Side-chain swaps in a minibinder against an IMD domain-containing protein

The target, an IMD domain-containing protein from Euteleostomi (possibly a single domain of it): MCMRHRSIETKLRHFTNALMEGLVTPLQDRIEEWKKTANLLDKDHAKEYKRSRQEIKRKSSDTMKLQKKARKGRGNLRPQLDSAMQDVSDLYLLMGETEKQAVRRALLEERGRYCFFINLLKPVVVSTDLGSAYPNPNP

The starting 89-residue minibinder: QSFVSRIFSKLSKNGAAKNRVKPIKQRAKSIRKRDDGDDDVVVLLAKLAEALADVAEEVAEDGDEATFLLLSSIAQTLAFVADKLLSSR

Predicted structure:
């Protein structure tokens, strides 16, 4: 049997063990934490969205009552109606910003997972003959 | 579908991740039908490919398609290498 074939197998075995210990095992250990973080992001979004919708519903109802009074012609209610309509518009804008921040938190989590994966992979690549294909070790 | 999984899946295909990795796991298990040769590089590659496919499946449950594709691609390559080494013996 050719000794060059055994040398290649030995290097491949070391690479495989390095991937198992340096990449796979740490990912397996992190999976439950990632699931917890995703669940918290979902839970926090659901709470924020529900609060925003409830506040909009309440203010819209109050505005509708004021609109009915204005139709009956009881004094000049136009300033109060204009203000109430603006408040509803402002609540929709605030909900939009709250939703944007929830999206940003989720995207930051996704990027953090990718960075965690890459940081596990770098030492394995450096410790093997694959390091010559590595473009730049520094961020 | 959860809020987070919609954000993670920018391409909107949370298809059956199990179906995407099933051939990888089946190939790895076929290679691992060998006896207790834990030091055999072919068996080690198959074990690694299966473990990566399992992690990829777990990640896909959150809708993280980018990490899923990367992990499943690595798993597929390792299973392919193990298969080629086995057929060369």
């Amino acid at each position: 049997m050719c000794m060059r074939h055994r040398s290649i197998e030995t290097k491949l075995r070391h690479f495989t063990n390095a991937l198992m210990e340096g990449l796979v095992t740490p990912l397996q250990d992190r999976i439950e934490e990632w699931k917890k973080t995703a669940n918290l992001l979902d839970k926090d979004h659901a709470k924020e969205y529900k609060r925003s919708r409830q506040e909009i519903k309440r203010k819209s109802s109050d505005t509708m009552k004021l609109q009915k009074k204005a139709r009956k012609g009881r004094g000049n209610l136009r300033p109060q109606l204009d203000s109430a309509m603006q408040d509803v518009s402002d609540l929709y804008l605030l909900m939009g910003e709250t939703e944007k921040q929830a999206v940003r938190r989720a995207l930051l989590e996704e990027r953090g997972r990718y960075c965690f994966f890459i940081n596990l992979l770098k030492p394995v690549v450096v410790s093997t003959d694959l390091g010559s294909a590595y473009p730049n070790p520094n961020p | 579908q959860s809020f987070v999984s919609r954000i993670f899946s920018k391409l909107s295909k949370n298809g059956a991740a199990k179906n995407r990795v099933k051939p990888i796991k089946q190939r790895a298990k076929s290679i691992r039908k060998r006896d207790d040769g834990d030091d055999d590089v072919v068996v080690l590659l198959a074990k690694l490919a299966e473990a990566l496919a399992d992690v990829a499946e777990e990640v896909a449950e959150d809708g993280d398609e980018a990490t899923f594709l990367l992990l499943s691609s690595i798993a597929q390559t390792l299973a392919f290498v193990a298969d080629k080494l086995l057929s060369s013996r």

The site is helical, with hydrophobic patches bordered by charges. Binder helix 1 covers target Val103, Ala106 and Leu107. Helix 3 runs along the target from Glu9 to Lys35 and forms a salt bridge with target Arg113, while helix 4 meets target Tyr114 and Phe117. All structures and binding outcomes here are computed, with nothing measured.

1. Leu48Phe with Leu70Phe gives a poorer predicted binder than the start. Leu48 in helix 3 sits among target Thr16, Leu19, Met20 and Val24, and Leu70 in helix 4 meets target Tyr114 and Phe117. The candidate cannot be placed reliably, so neither new ring can be singled out.

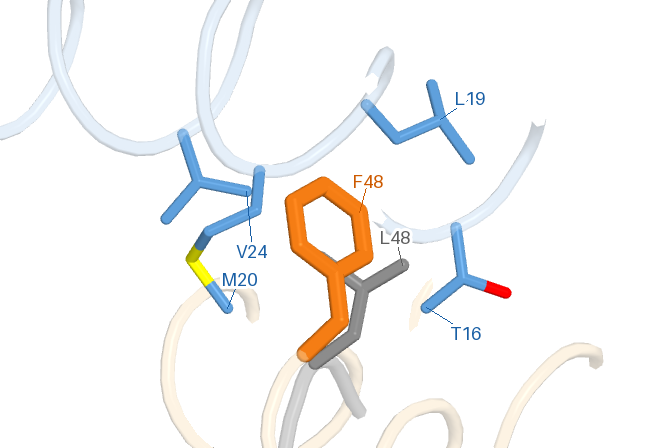
Leu48Phe overlaid on the earlier pose by target Thr16, Leu19, Met20 and Val24, with the old side chain gray, the new orange and the target blue. These views use one predicted model apiece and draw its polar contacts as dashes; the text goes by what most predictions agree on, which may be fewer bonds.

2. Leu44Tyr and Glu58Arg together are expected to hurt. In helix 3, Leu44 rests against target Arg113's distant counterpart Arg13, and Glu58 pairs with target Lys35. Reversing that charge could cause repulsion, though there is no dependable pose to check.

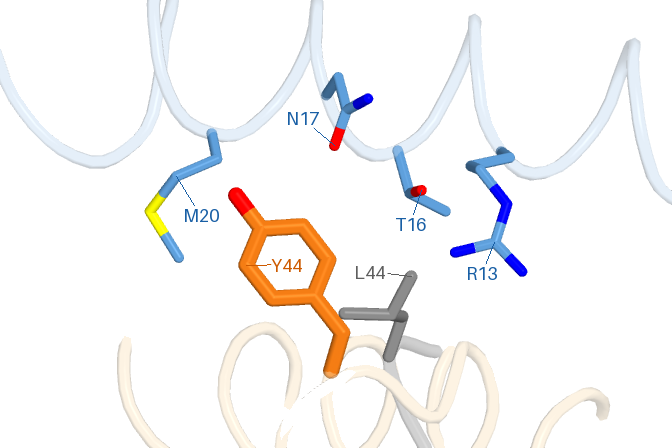
Leu44Tyr beside target Arg13, Thr16, Asn17 and Met20.

3. With Phe3Tyr and Leu48Glu, predicted affinity decreases. Phe3 in helix 1 lies against target His45, Ala102 and Val103. Both swaps add polarity to largely hydrophobic contacts, a plausible cost, but the new placement is uncertain.

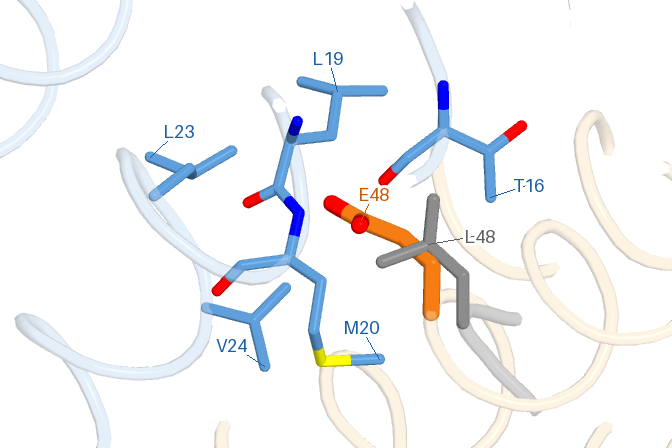
Leu48Glu overlaid on the earlier pose, near target Leu19, Met20 and Val24.

4. Phe8Val plus Ile74Leu weakens the modelled interaction. Phe8 in helix 1 spans target Glu109, Glu110 and Arg113, while Ile74 in helix 4 grazes target Phe117. Valine may be too short to replace the ring, although no trustworthy pose emerges.

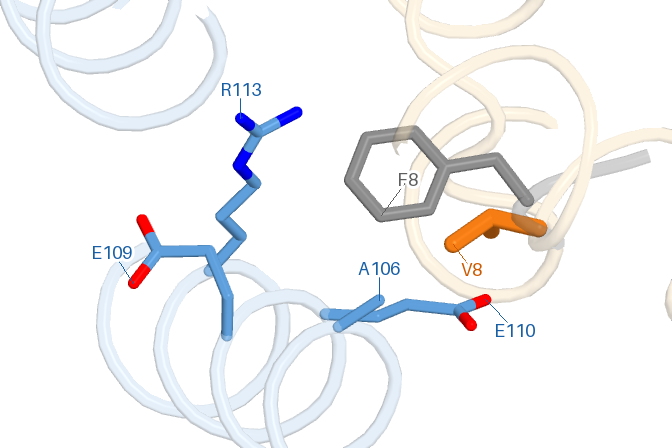
Phe8Val facing target Glu109, Glu110 and Arg113.

5. The modelled interface deteriorates with Leu45Tyr and Leu48Arg. Leu45 in helix 3 originally touches target Leu12. The new geometry is unresolved, but a charge in the greasy surroundings of position 48 could be costly. The start remains the working design.

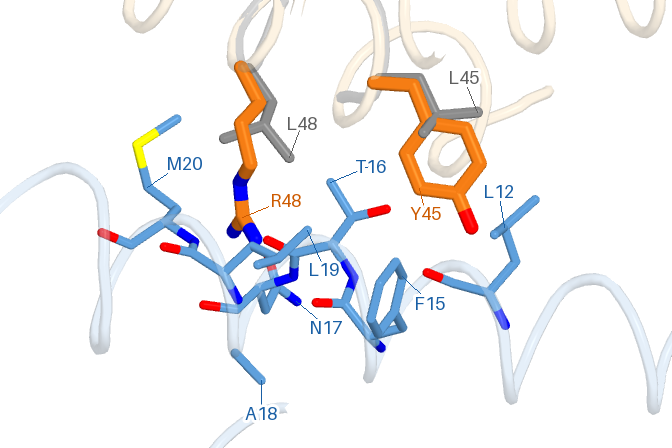
Leu48Arg and Leu45Tyr overlaid on the earlier pose, near target Leu12, Thr16 and Met20.

6. Val55Ile with Thr77Ser increases predicted affinity greatly. Position 55 in helix 3 keeps target Leu27 and now reaches Gln28, and binder Asp64 gains a salt bridge to target Arg113. Position 77 has no consistent contact before or after, so isoleucine's extra carbon is the likelier, though unproven, contributor. Both swaps enter the working design.

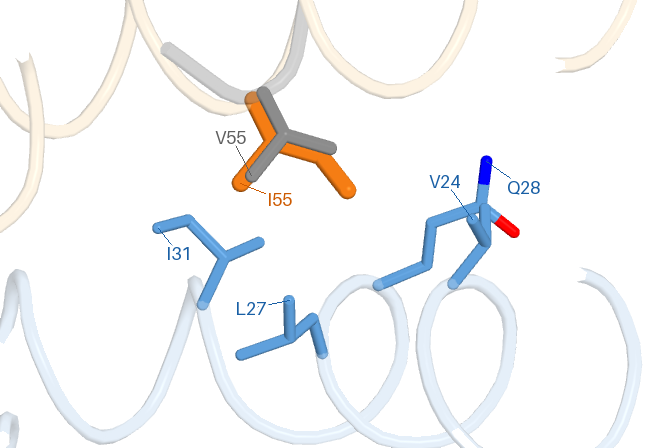
Val55Ile among target Val24, Leu27, Gln28 and Ile31.

7. Val41Leu and Asp62Glu make a much poorer predicted binder. At opposite ends of helix 3, both keep their target partners: Glu9, Leu12 and Arg13 for position 41, and Arg113 for 62. Binder Phe8, Glu58 and Ile74 each lose some packing, hinting that the longer side chains shift the fit.

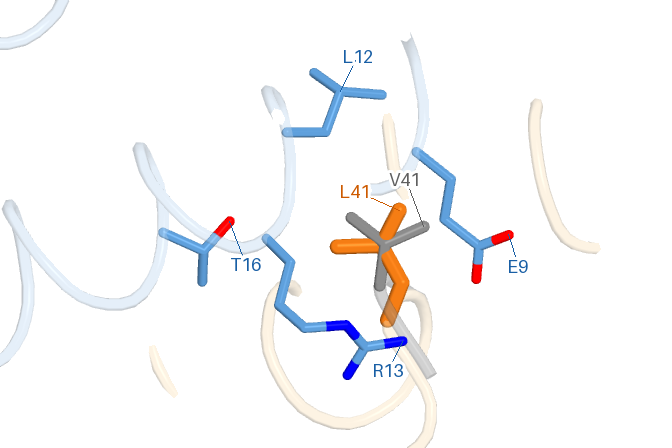
Val41Leu against target Glu9, Leu12 and Arg13.

8. Ile7Val with Ile74Tyr is expected to hurt. Val7 in helix 1 still meets target Val103, Ala106 and Leu107, and Tyr74 adds target Leu121 to Phe117. Binder Glu61 gains a salt bridge to target Lys35, while Phe8 loses target Glu109. These mixed changes offer no clear explanation.

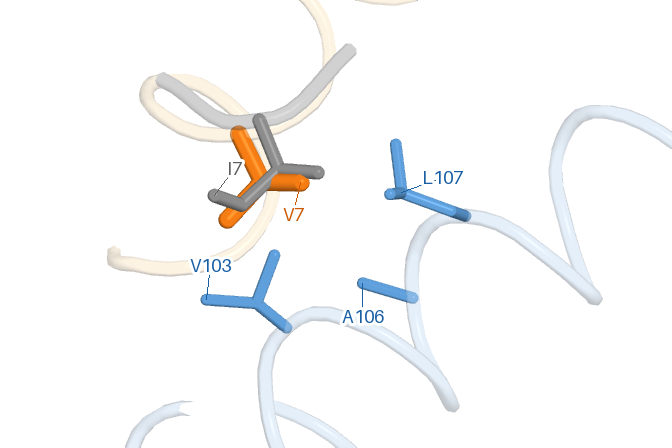
Ile7Val beside target Val103, Ala106 and Leu107.

9. With Asp62Glu and Thr67Phe, the modelled interface improves. Thr67 in helix 4 only brushes the target, whereas Phe67 nestles against target Trp34, Tyr114 and Phe117, with a backbone hydrogen bond to Tyr114. Glu62 keeps the bridge to target Arg113. Filling the aromatic patch plausibly outweighs packing lost elsewhere, and both swaps are kept.

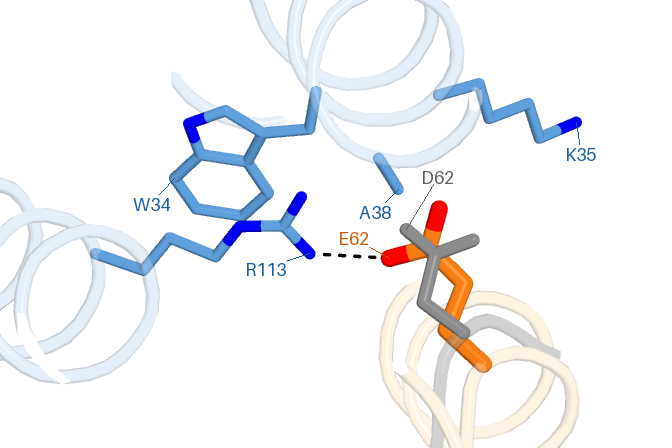
Asp62Glu near target Trp34, Lys35 and Arg113.

10. Predicted affinity decreases sharply with Ile55Leu and Leu71Val. Leu55 retains target Leu27 and Gln28 and adds Val24, and Val71 in helix 4 still touches target Phe117. The contacts do not explain the drop, though altered branching may matter.

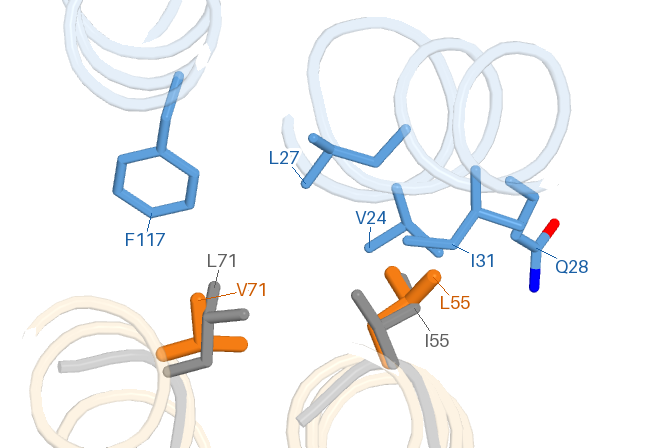
Ile55Leu and Leu71Val with target Val24, Leu27, Gln28 and Phe117.

11. Ile55Thr plus Phe67Leu makes the modelled interaction much weaker. Thr55 loses target Gln28, Leu67 loses target Tyr114, and binder Ser9 no longer hydrogen-bonds to target Glu110. Both swaps remove hydrophobic surface, which probably loosens the fit.

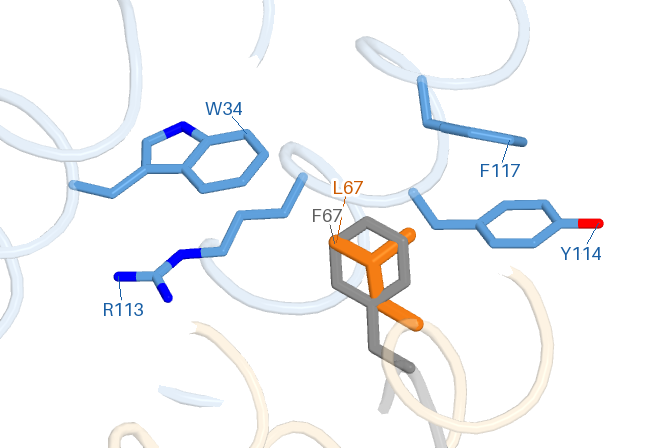
Phe67Leu among target Trp34, Tyr114 and Phe117.

12. Phe3Tyr and Phe67Met are expected to hurt considerably. Tyr3 trades packing against target Val103 for a hydrogen bond to its backbone, which may not repay taking a hydroxyl out of water. Met67 keeps target Trp34 and gains Arg113 but loses Tyr114 and Phe117. Either swap could be responsible.

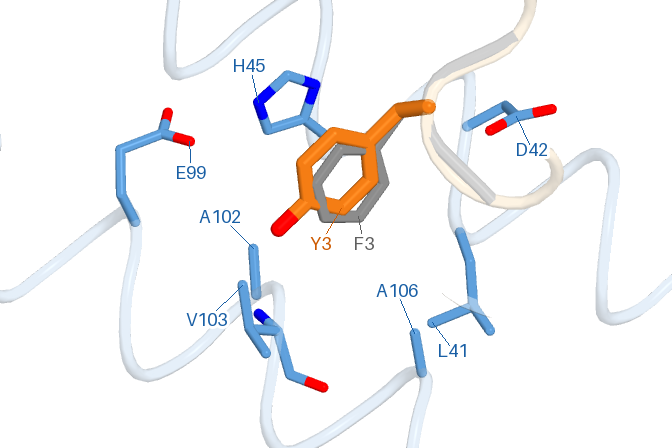
Phe3Tyr near target Asp42, His45, Ala102 and Val103.

13. With Arg6Ile and Asp64Asn, the modelled interface deteriorates badly. Position 6 in helix 1 has no lasting contact either way. Loop residue Asp64, despite the like charge, lies against target Glu110 and hydrogen-bonds to target Tyr114. Asn64 merely skims the surface, and binder Ser9 loses its bonds to Glu110, suggesting that the carboxylate helps organize this region.

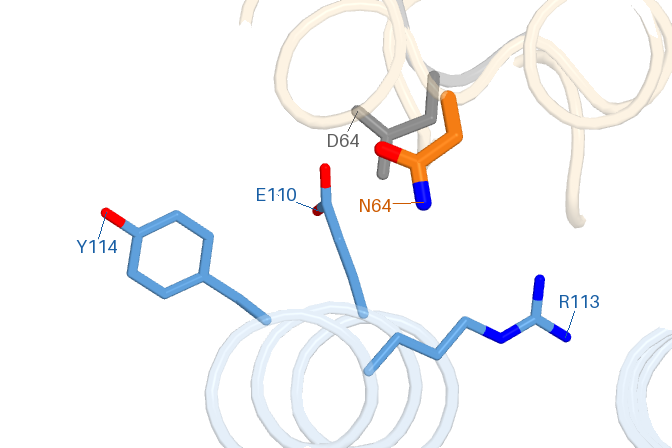
Asp64Asn beside target Glu110, Arg113 and Tyr114.

14. Ala66Leu with Phe67Met yields a better predicted binder. In helix 4, Ala66 hardly reaches the target, but Leu66 leans on target Glu110. Met67 gives up target Tyr114 and contacts Trp34, Arg113 and Phe117. Binder Val59 regains target Trp34 and Asp64 regains its bridge to Arg113, although Ser9's hydrogen bonds go. Given candidate 12, methionine's value seems to depend on its company, or Tyr3 causes that earlier loss. Both swaps join the working design.

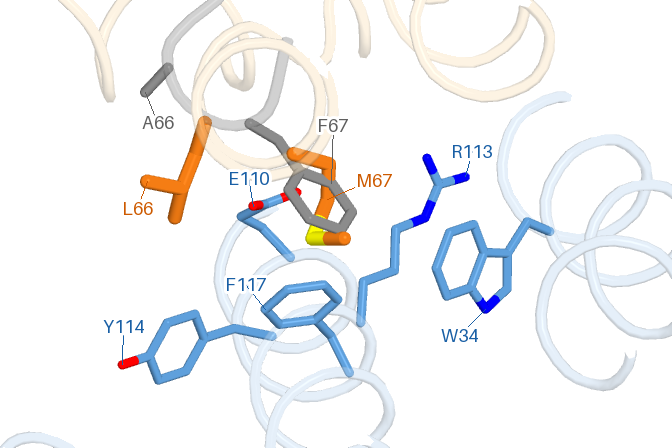
Phe67Met and Ala66Leu with target Trp34, Glu110, Arg113 and Phe117.

15. Phe8Leu and Leu70Ile decrease predicted affinity. Leu8 keeps target Glu110 but loses Glu109 and Arg113, while Ile70 retains both aromatic partners. The broad ring probably covers the carbon stems of those charged residues better.

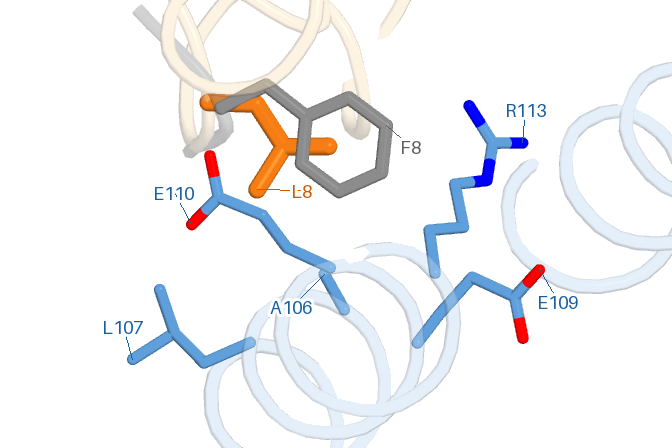
Phe8Leu facing target Glu109, Glu110 and Arg113.

16. The modelled interaction gets far weaker with Phe8Arg and Leu71Lys. Arginine might seem suited to the target glutamates around Phe8, but it replaces the ring, and lysine puts a charge where Leu71 meets target Phe117. Without a reliable pose, these explanations stay tentative.

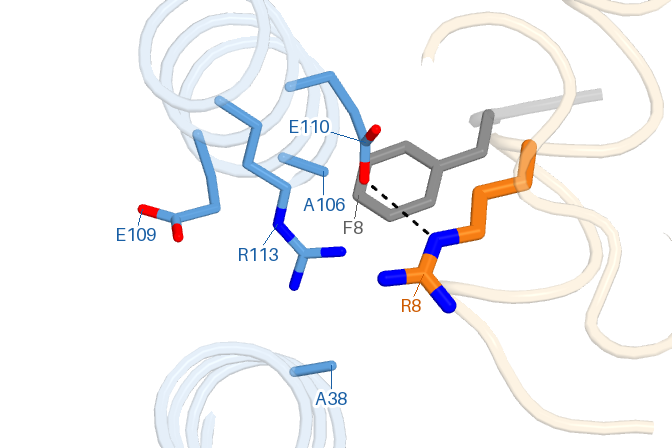
Phe8Arg near target Glu109, Glu110 and Arg113.

17. Leu48Phe with Leu78Phe leaves predicted affinity about level. Phe48 keeps leucine's partners, and position 78 in helix 4 stays on target Leu19. Helix 3 gains contacts, while binder Arg89 loses its bridge to target Glu9. Despite candidate 1, a ring at 48 appears tolerable in this setting. Neither swap is kept.

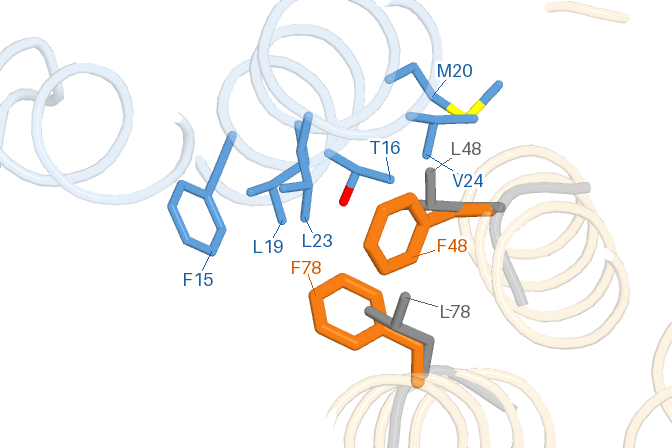
Leu48Phe and Leu78Phe by target Thr16, Leu19, Met20 and Val24.

18. Val4Ile and Asp39Glu are expected to make little difference. Ile4 in helix 1 adds target Ala38 and Ala106 to Leu41 and Asp42, but binder Leu45 loses target Thr16. Loop position 39 bonds to target Arg13 through its backbone, which either acid can do. The working design stands.

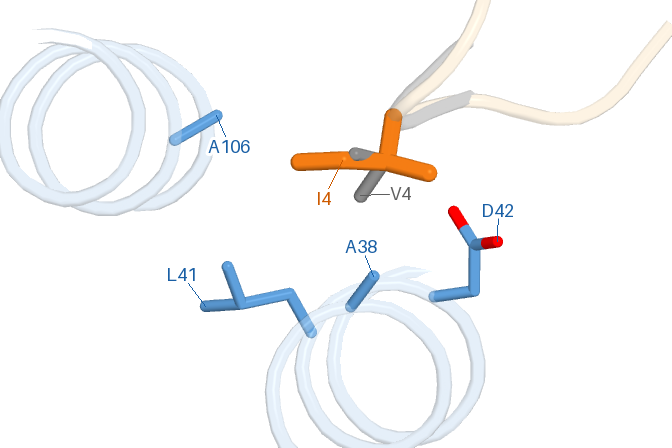
Val4Ile among target Ala38, Leu41, Asp42 and Ala106.

19. Gly15Ser plus Leu52Arg gives a far poorer predicted binder. Gly15 lies in a loop without a regular target partner, and Leu52 in helix 3 touches target Val24. No convincing placement is found; a charge on that hydrophobic contact is a likely cause, though the loop change could contribute.

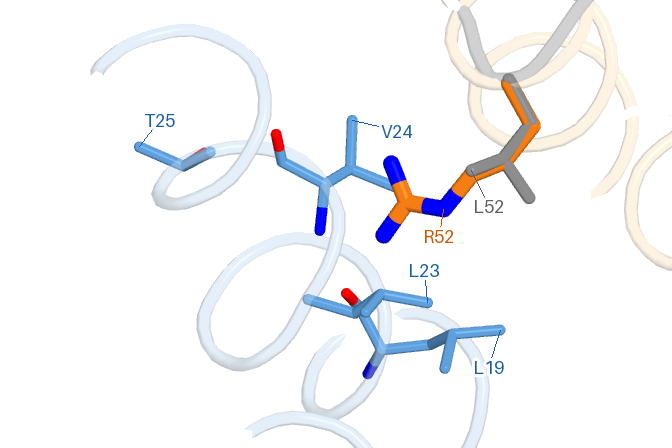
Leu52Arg overlaid on the earlier pose, near target Leu19, Leu23 and Val24.

Candidate 14 is the best overall, a far better predicted binder than the start, with a confidently modelled interface. It carries Val55Ile, Asp62Glu, Ala66Leu, Thr67Met and Thr77Ser.

Its sequence: QSFVSRIFSKLSKNGAAKNRVKPIKQRAKSIRKRDDGDDDVVVLLAKLAEALADIAEEVAEEGDELMFLLLSSIAQSLAFVADKLLSSR

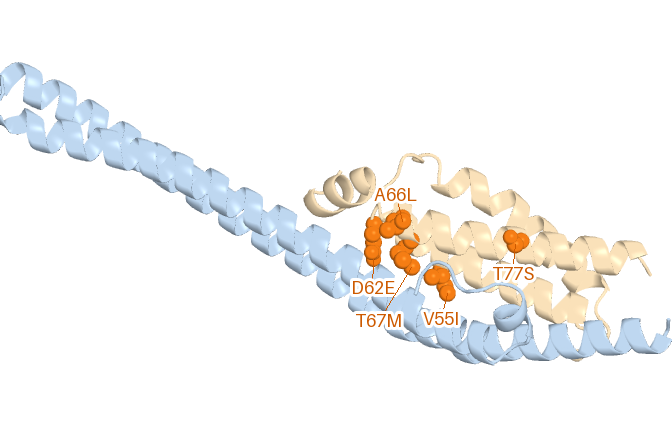
The final complex, with the target pale blue, the binder pale orange and side chains changed from the start as orange spheres.

The predictions favor a hydrophobic face across three binder helices, though paired swaps make each preference an inference. In helix 1, they favor Phe3 and Ile7 around target Val103, and the Phe8 ring across target Glu109, Glu110 and Arg113. Helix 3 suits nonpolar residues at 48 and 52 near target Val24, and isoleucine at 55 against target Leu27 and Gln28. Helix 4 suits leucines at 66, 70 and 71, plus a large hydrophobic residue at 67 reaching target Trp34 and Phe117: phenylalanine, or methionine alongside Leu66. Acids at binder positions 62 and 64 complement target Arg113.

The predictions argue against charges at binder positions 48, 52 and 71, smaller side chains at 8, and neutralizing 64. Even conservative swaps can cost predicted affinity while keeping their partners, so added contacts alone are a poor reason to accept a change.